A lysine sits in a loop on our target, an SMI1/KNR4 family protein from Acetomicrobium. It offers a binder both a positive charge and a long hydrocarbon stem to lean against, and our binder, a nanobody, starts out using both. Every complex we look at is a computer model, so the binding outcomes are predictions too, with nothing measured.

Here is the target: MKWINFSSPITKDDVLFVEKETGLMLPEDYVVCVLQHNGGTPIPSGLPDIETEIDHLHSLNKEDEDFVLIYYRLFEKESNGLLFPFGSDGCGNYFCFLYKNKKDKNPTVVFYDHEVQRITFLALTFSDLLNSLVDE

And here is the starting nanobody: QVQLQESGGGLVQPGGSLRLSCAASGDLSNLNLMGWYRQSPGKQRELVATILGAAGGLHVYSVKGRFTISRENAKNAWYLQMNSLKPEDTGVYYCHAAFEDGTESWGQGTQVTVSS

In silico complex, binder last:
């Protein structure tokens, strides 16, 4: 898997800041990824089963326009702070972690479709989502 | 401790419908999610539907949308309406609740069998 179009680099301090502000524990496979590829676009990027793609991951750098907390706050009240939008398809839809509680270390991956206002399950883990990506 | 009890399972023909009910007792303060999981023979337990948030705002479903989750205004019960049932829906259905402190409660399960 290859990554392009990175945002500003981040450190573990940026991850800790996001964890502190949300009260969530970000999954290790996602953290490893964003420490190398903050705000990146995966290649391949396609998810044909839902006819979309991962356009980019949101940035963990608080100075970036696509800072993750901007998207987290869109759903914070409705989700009791348990929905963490980590990526976008570029059309107003989000790839999110869904937590059972603030201590959950193993959130699942869900997709928010803004046109039909529906949330559907995609994968058990971030790594499983990435392994499902294909060309086209 | 919160206790959950399912009802409404049974034997049904393909294309039929069932409505599962979950009755909850105990302290439901600080409830994060409430919903339904199922376990089919030879498979791991999987999410079917859940309501996220105290206001009942967000509903999350598995990929196929033949099922509808709902809850009672008193917030002591929630329901799974299952329509257009298929043999692959056969399994044990578990009521589930998760709380802010990280505790989870599970019902004992109710058998749903879809057989032609």
């Amino acid at each position: 898997m290859k990554w392009i179009n990175f945002s500003s680099p981040i450190t573990k301090d940026d991850v800790l800041f996001v964890e502190k502000e949300t009260g969530l524990m970000l999954p290790e496979d996602y953290v490893v990824c964003v420490l190398q590829h903050n705000g990146g676009t995966p290649i391949p990027s396609g998810l044909p089963d839902i006819e979309t793609e991962i356009d980019h991951l949101h940035s963990l750098n608080k100075e970036d326009e696509d800072f993750v907390l901007i998207y987290y706050r869109l759903f914070e009240k409705e989700s009791n702070g348990l929905l963490f939008p980590f990526g976008s398809d570029g059309c107003g839809n989000y790839f999110c972690f869904l937590y059972k509680n603030k201590k959950d270390k193993n959130p699942t991956v869900v997709f928010y479709d803004h046109e039909v206002q529906r949330i559907t399950f995609l994968a058990l883990t971030f790594s499983d989502l990435l392994n499902s990506l294909v060309d086209e | 401790q919160v206790q959950l009890q399912e009802s409404g399972g049974g034997l049904v023909q393909p294309g039929g419908s069932l409505r599962l009910s979950c009755a909850a007792s105990g302290d439901l303060s600080n409830l994060n999610l409430m919903g339904w999981y199922r376990q089919s023979p030879g498979k791991q337990r999987e999410l079917v539907a859940t309501i996220l948030g105290a206001a009942g705002g967000l509903h999350v479903y598995s990929v196929k949308g033949r099922f509808t989750i709902s809850r009672e205004n008193a917030k002591n019960a929630w329901y799974l309406q299952m329509n257009s049932l298929k043999p692959e829906d056969t399994g044990v259905y578990y009521c589930h609740a998760a709380f802010e402190d990280g505790t989870e409660s599970w019902g004992q399960g109710t058998q749903v069998t879809v057989s032609s």

We number straight along each chain, without an antibody numbering scheme. That lysine is the target's K100, and it meets the binder's N32 and L33 in CDR1 and E104 in CDR3. The binder's CDR2 and neighboring framework cover the target's helix residues E78 and S79 and strand residues L98, I119 and F121. Each mutant is built on the running best and compared with it.

## Mutant 1: L52F and L58T

We begin in CDR2, where L52 rests against the target's S79 and L98, and L58 against its E78, S79 and I119. The predicted effect of L52F with L58T on binding is strongly negative. F52 reaches additional target residues, L83 and I119, but T58 only grazes E78. The short threonine may give up too much packing, or the ring may fit poorly; we cannot separate the two.

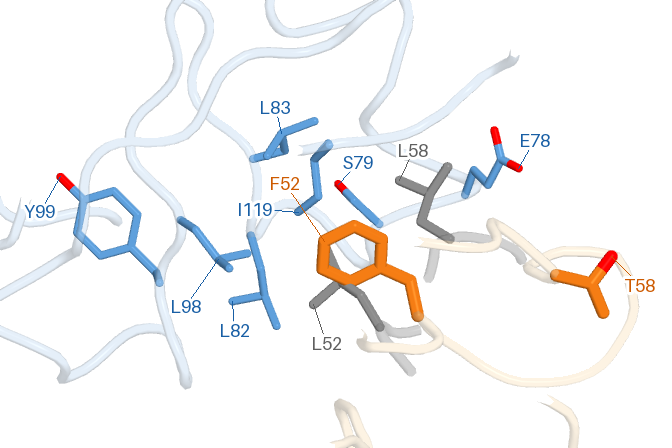
L52F and L58T near the target's E78, S79, L98 and I119, with old side chains gray, new ones orange and target residues blue. In every panel, a dashed line is a polar contact in that particular model; a bond that most other predictions lack is treated as absent in the text.

## Mutant 2: L52N and E100Q

L52N puts an amide in place of the leucine lying on the target's S79 and L98. E100Q neutralizes a CDR3 glutamate that just brushes the target's N101. Predicted affinity falls sharply. The model finds no reliable way to dock this mutant. A polar group against a target leucine is a plausible cause, though the lost charge could also matter.

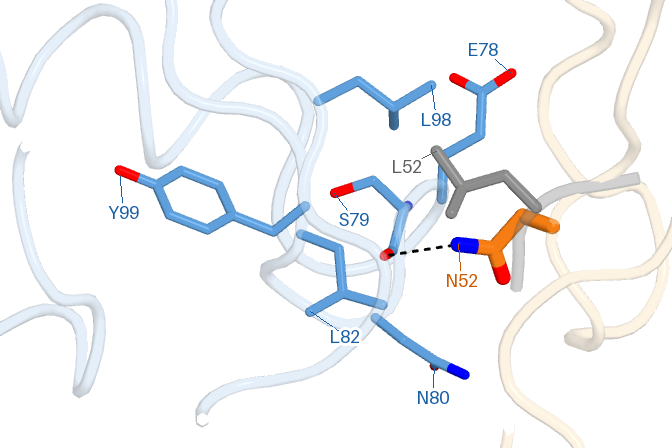
L52N beside the target's S79, L82 and L98.

## Mutant 3: L33M

In CDR1, L33 leans on the target's K100. The binder bearing L33M is predicted to engage the target more tightly than the running best does. M33 keeps the lysine contact and also reaches the target's L98, probably because methionine is longer and more flexible while still hydrophobic. We carry L33M forward.

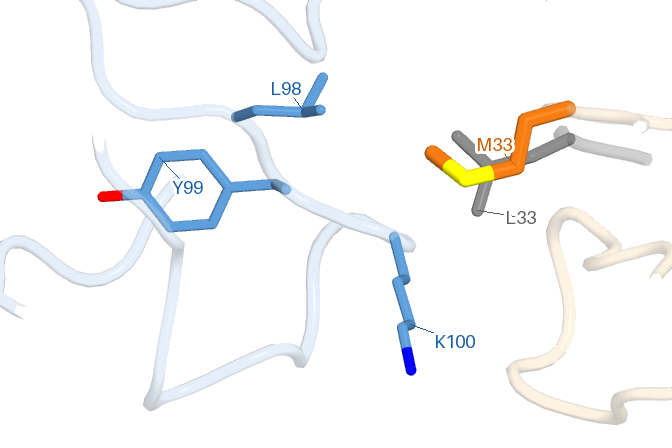
L33M with the target's L98, Y99 and K100.

## Mutant 4: G57Q

G57, in CDR2, makes only glancing contact with the target's E78. With G57Q, binding is expected to increase relative to the running best. The glutamine itself hardly touches E78 either, but the binder's L52 now packs against the target's L82, and the backbone of its A54 hydrogen-bonds to the target's N80. The benefit therefore looks indirect, perhaps a change in how the loop sits. G57Q stays in.

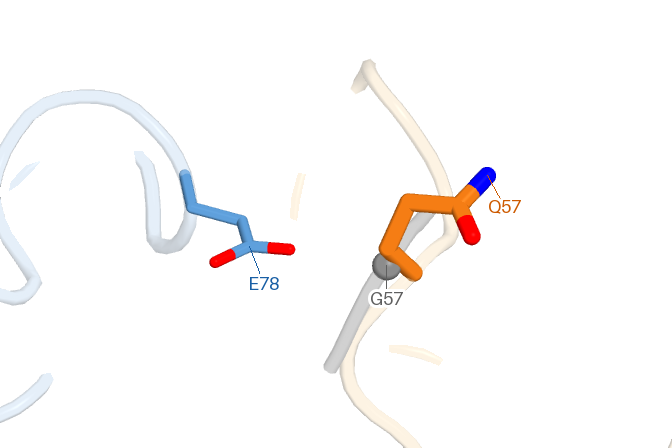
G57Q next to the target's E78.

## Mutant 5: M33Q and G53Y

M33Q makes a polar residue of the methionine spanning the target's L98 and K100. G53Y adds a ring at a CDR2 glycine that skims the target's E78, S79 and N80. The modelled effect on binding is strongly negative. No convincing complex emerges, and either lost hydrophobic packing or added bulk could be responsible.

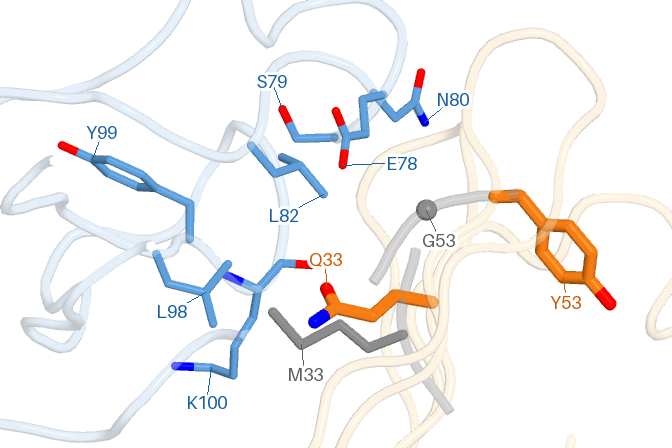
M33Q and G53Y amid the target's E78, S79, N80, L98 and K100.

## Mutant 6: G53Y

Now take G53Y alone, at that same glycine beside the target's E78 to N80. Predicted affinity is greatly reduced. The tyrosine finds no lasting contact. The binder's A54 loses its hydrogen bond to N80 and settles on the target's S79, while its A55 meets the target's K77, suggesting that the loop shifts to accommodate the ring. G53Y is thus enough for a large predicted loss, which leaves M33Q unjudged.

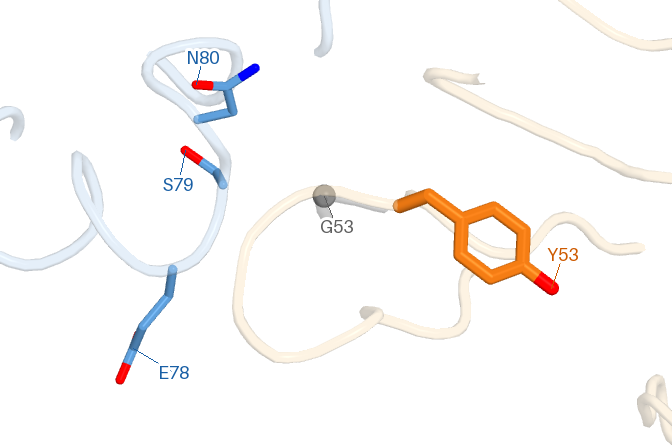
G53Y alongside the target's E78, S79 and N80.

## Mutant 7: G53L

G53L places a smaller, aliphatic side chain by the same stretch of target. This binder is predicted to hold on less tightly than the running best. L53 has no consistent partner, the binder's N32 loses the target's N80 and L82, and its L52 comes off the target's L98. Glycine may be needed here for its small size or its backbone freedom.

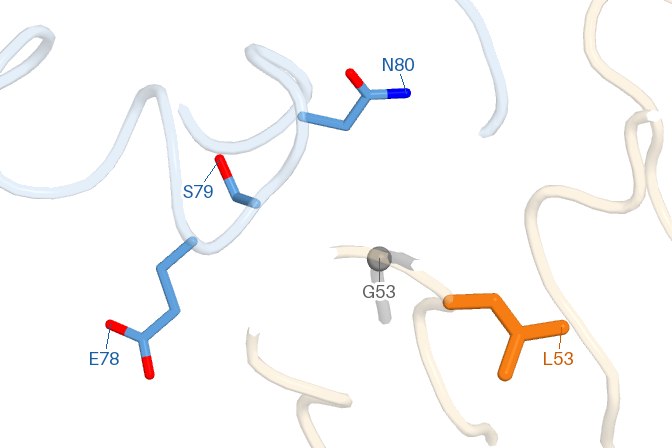
L53 in place of glycine, near the target's E78, S79 and N80.

## Mutant 8: H59P and E104D

In the running best, H59 of CDR2 makes a backbone hydrogen bond with the target's I119, and E104 both packs against and forms a salt bridge with its K100. With H59P and E104D, we expect binding to decrease. P59, which has no amide hydrogen to donate, loses the backbone bond. The shorter D104 keeps the salt bridge but not the packing. The binder's M33 also leaves the target's L98, and either mutation could contribute.

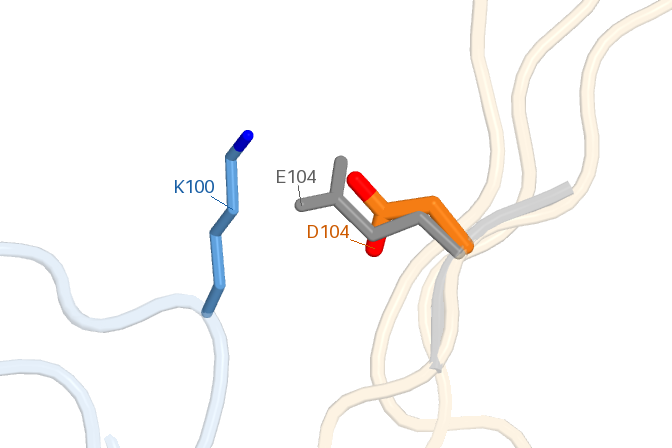
E104D facing the target's K100.

## Mutant 9: L31P and L58K

L31, in CDR1, lightly touches the target's N80, while L58 lies across its E78, S79 and I119. The predicted effect of L31P with L58K is strongly negative. The model cannot place the binder with confidence, even though a lysine might in principle pair with E78. A charge beside I119 may be costly, or proline may distort CDR1.

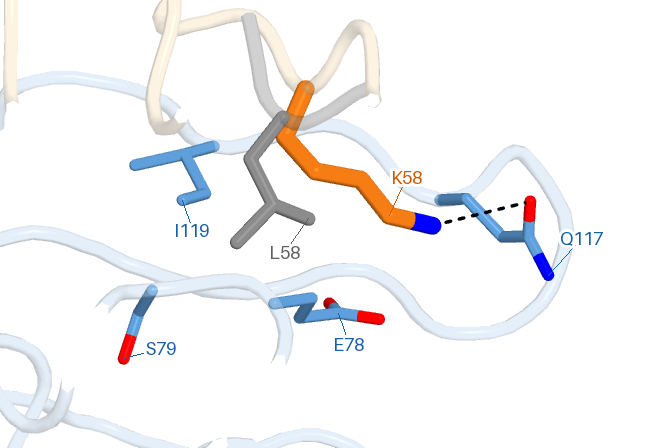
L58K near the target's E78, S79, Q117 and I119.

## Mutant 10: N32D and E104D

N32 hydrogen-bonds to the target's N80 and to the backbone of its K100, and packs on its L82. We pair N32D with E104D, which shortens the salt-bridge partner of K100. Computed affinity drops steeply. D32 keeps N80 and L82 but loses the backbone bond, plausibly because aspartate lacks asparagine's side-chain donor. This time D104 loses the salt bridge as well. Both mutations loosen contact with K100, so neither takes the blame alone.

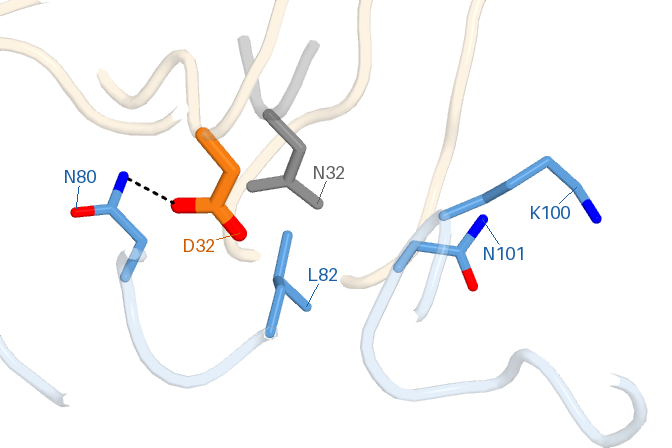
N32D among the target's N80, L82, K100 and N101.

## Mutant 11: L31V and G102A

These mutations lie at the rim, where L31 grazes the target's N80 and G102, in CDR3, grazes its N101. The binder bearing L31V and G102A is predicted to engage the target more tightly than the running best does. V31 gains a hydrogen bond to N80 through its backbone, while A102 remains peripheral. Both substitutions restrict backbone motion and may steady their loops, but we cannot assign the credit. We keep both.

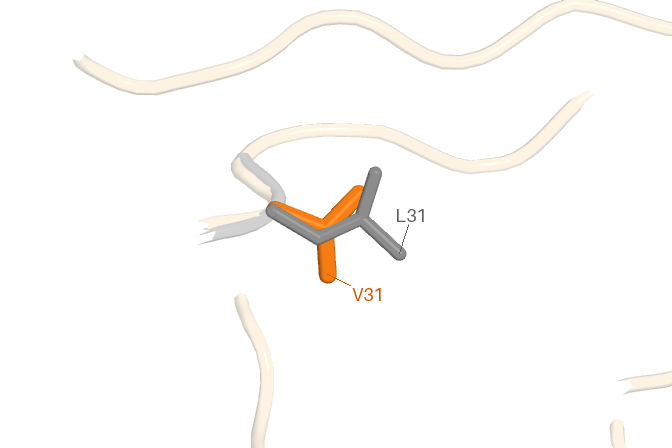
L31V, with no target residue close enough to be drawn.

## Mutant 12: G53I and A102G

G53I puts a branched side chain on the glycine skimming the target's E78 and N80, and A102G restores the glycine near its N101. Binding is expected to decrease relative to the running best. I53 finds no stable contact, the binder's V31 and N32 lose their hydrogen bonds to N80, and its L52 leaves the target's L98. The resemblance to G53L points toward position 53, although the reversion may add to the cost.

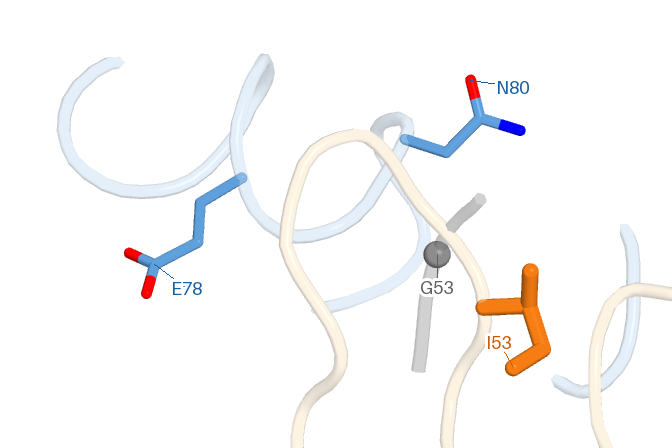
G53I by the target's E78 and N80.

## Mutant 13: N32K and L52T

N32K replaces the asparagine linking the target's N80, L82 and K100. L52T shrinks the leucine that now sits on its L83 and L98. The predicted effect on binding is strongly negative. No trustworthy docked arrangement appears. Lysine brings a positive charge near K100, and threonine offers less hydrophobic surface, so either is a reasonable suspect.

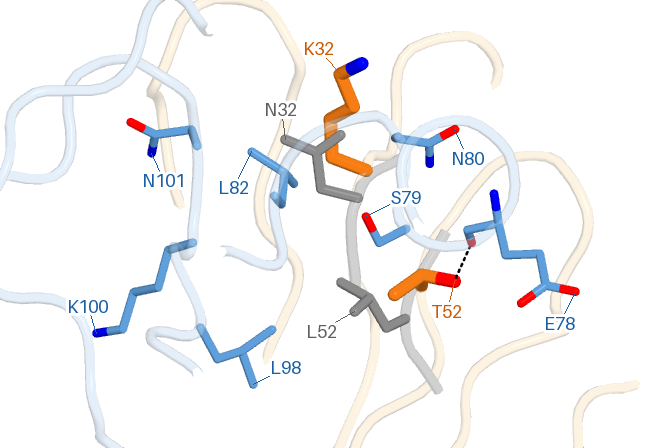
N32K and L52T with the target's N80, L82, L98 and K100.

## Mutant 14: H59I

H59 contacts the target's I119 through its backbone. Predicted affinity after H59I is essentially unchanged. That hydrogen bond goes, along with the one from the binder's V31, and its V60 leaves the target's L98. In exchange, the framework residues L47 and V60 pack on the target's F121, and V63 on its T120. Gains and losses seem to cancel, and we stay with histidine.

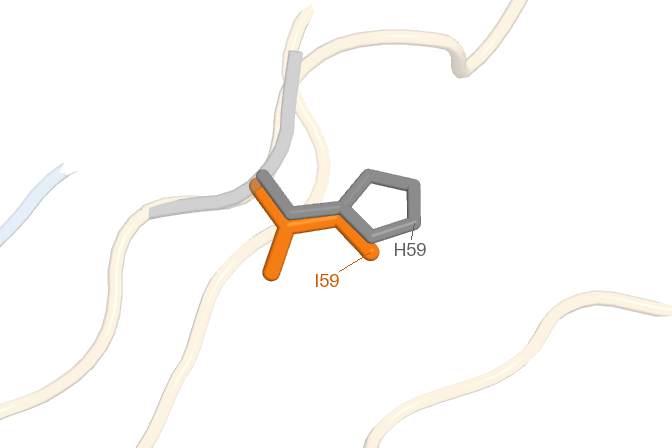
H59I, with no target residue near enough to appear.

## Mutant 15: L52Y and F99E

L52Y enlarges the leucine on the target's L83 and L98, and F99E puts a charge at a CDR3 position that brushes its K100 and N101. This binder is predicted to engage far less tightly than the running best. Y52 trades L83 for L82, E99 forms no steady link to the lysine, and the binder's V31 and N32 both let go of the target's N80. The tyrosine may displace CDR1, or losing phenylalanine may unsettle CDR3.

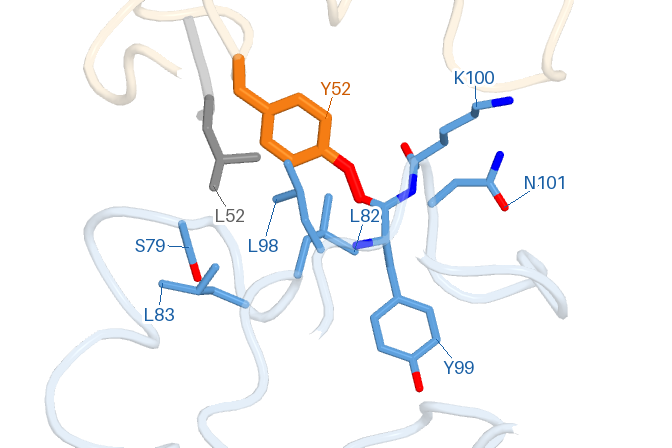
L52Y near the target's L82, L83 and L98.

## Mutant 16: L52I

L52I changes the branching, but not the size, of the side chain on the target's L83 and L98. Binding is expected to stay about level with the running best. I52 keeps L98 and swaps L83 for S79, while the backbone bonds from the binder's V31 and H59 drop out. A similar aliphatic group apparently serves here, but with no gain we retain leucine.

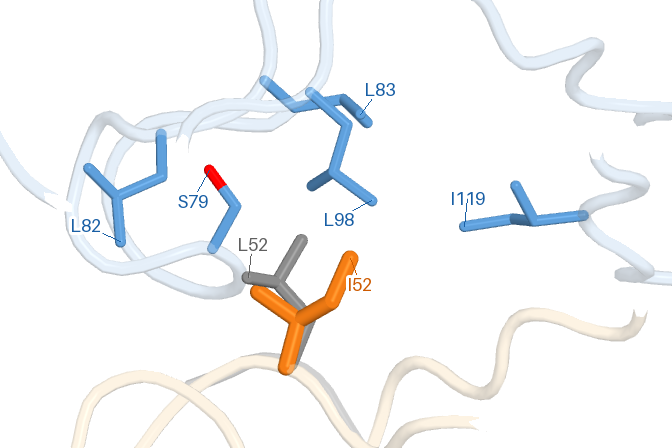
L52I with the target's S79, L83 and L98.

## Mutant 17: L52W and A98G

L52W puts the largest ring where leucine meets the target's L83 and L98. A98G trims a CDR3 alanine that lightly touches its K100. The modelled effect on binding is strongly negative. Like tyrosine, W52 sits on L82 and L98, and the binder's V31 and N32 lose their bonds to the target's N80. G98 makes no steady contact. The repeated pattern suggests crowding at position 52, though A98G may play a part.

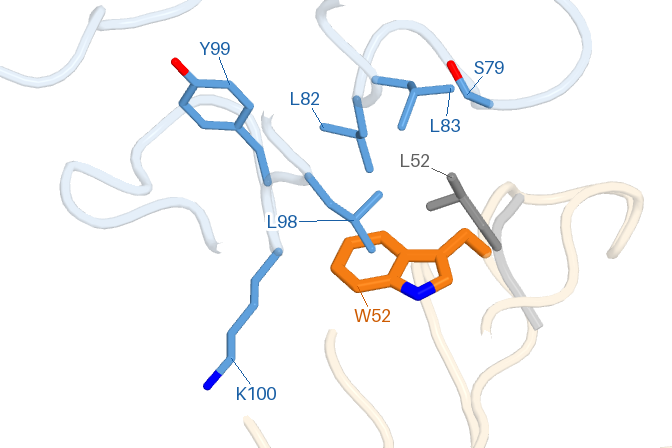
L52W beside the target's L82, L83 and L98.

## What this target wants

The best design overall is mutant 11, which carries L31V, L33M, G57Q and G102A. Its modelled interface is a confident one, and it is predicted to bind far better than the start.

Here is its sequence: QVQLQESGGGLVQPGGSLRLSCAASGDLSNVNMMGWYRQSPGKQRELVATILGAAGQLHVYSVKGRFTISRENAKNAWYLQMNSLKPEDTGVYYCHAAFEDATESWGQGTQVTVSS

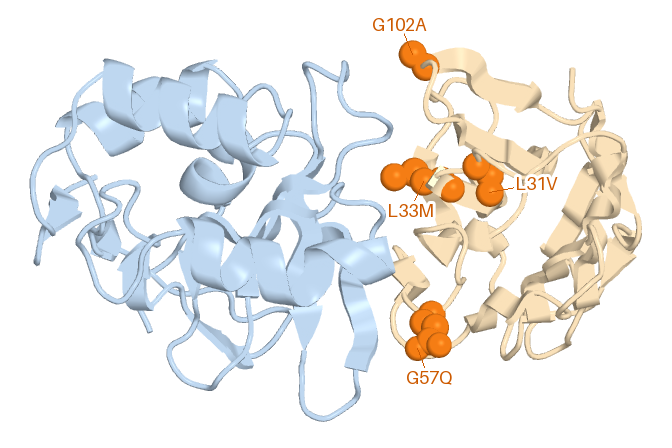
The final complex, with the target pale blue, the binder pale orange and the side chains that differ from the start as orange spheres.

Around the target's K100, the predictions favor three partners on the binder: asparagine at 32, which bonds to the lysine's backbone and to N80; methionine at 33, which spans the lysine and L98; and glutamate at 104, long enough for both packing and a salt bridge. Only the methionine was tested by a single mutation.

On the target's hydrophobic strand residues, they favor medium-sized aliphatic side chains: leucine or isoleucine at binder position 52, leucine at 58 and the unchanged V60. The binder's Y61, also unchanged, pairs its backbone with the target's I119 and F121, while position 59 tolerates isoleucine as well as histidine. At the rim, they favor glutamine at 57, and valine at 31 together with alanine at 102, probably for their effects on the loops.

They argue most directly against replacing the binder's G53 with anything bulky. They also caution against aromatic or polar residues at 52, charges at 32, threonine or lysine at 58, and proline at 31 or 59, although each of those was seen only alongside another mutation.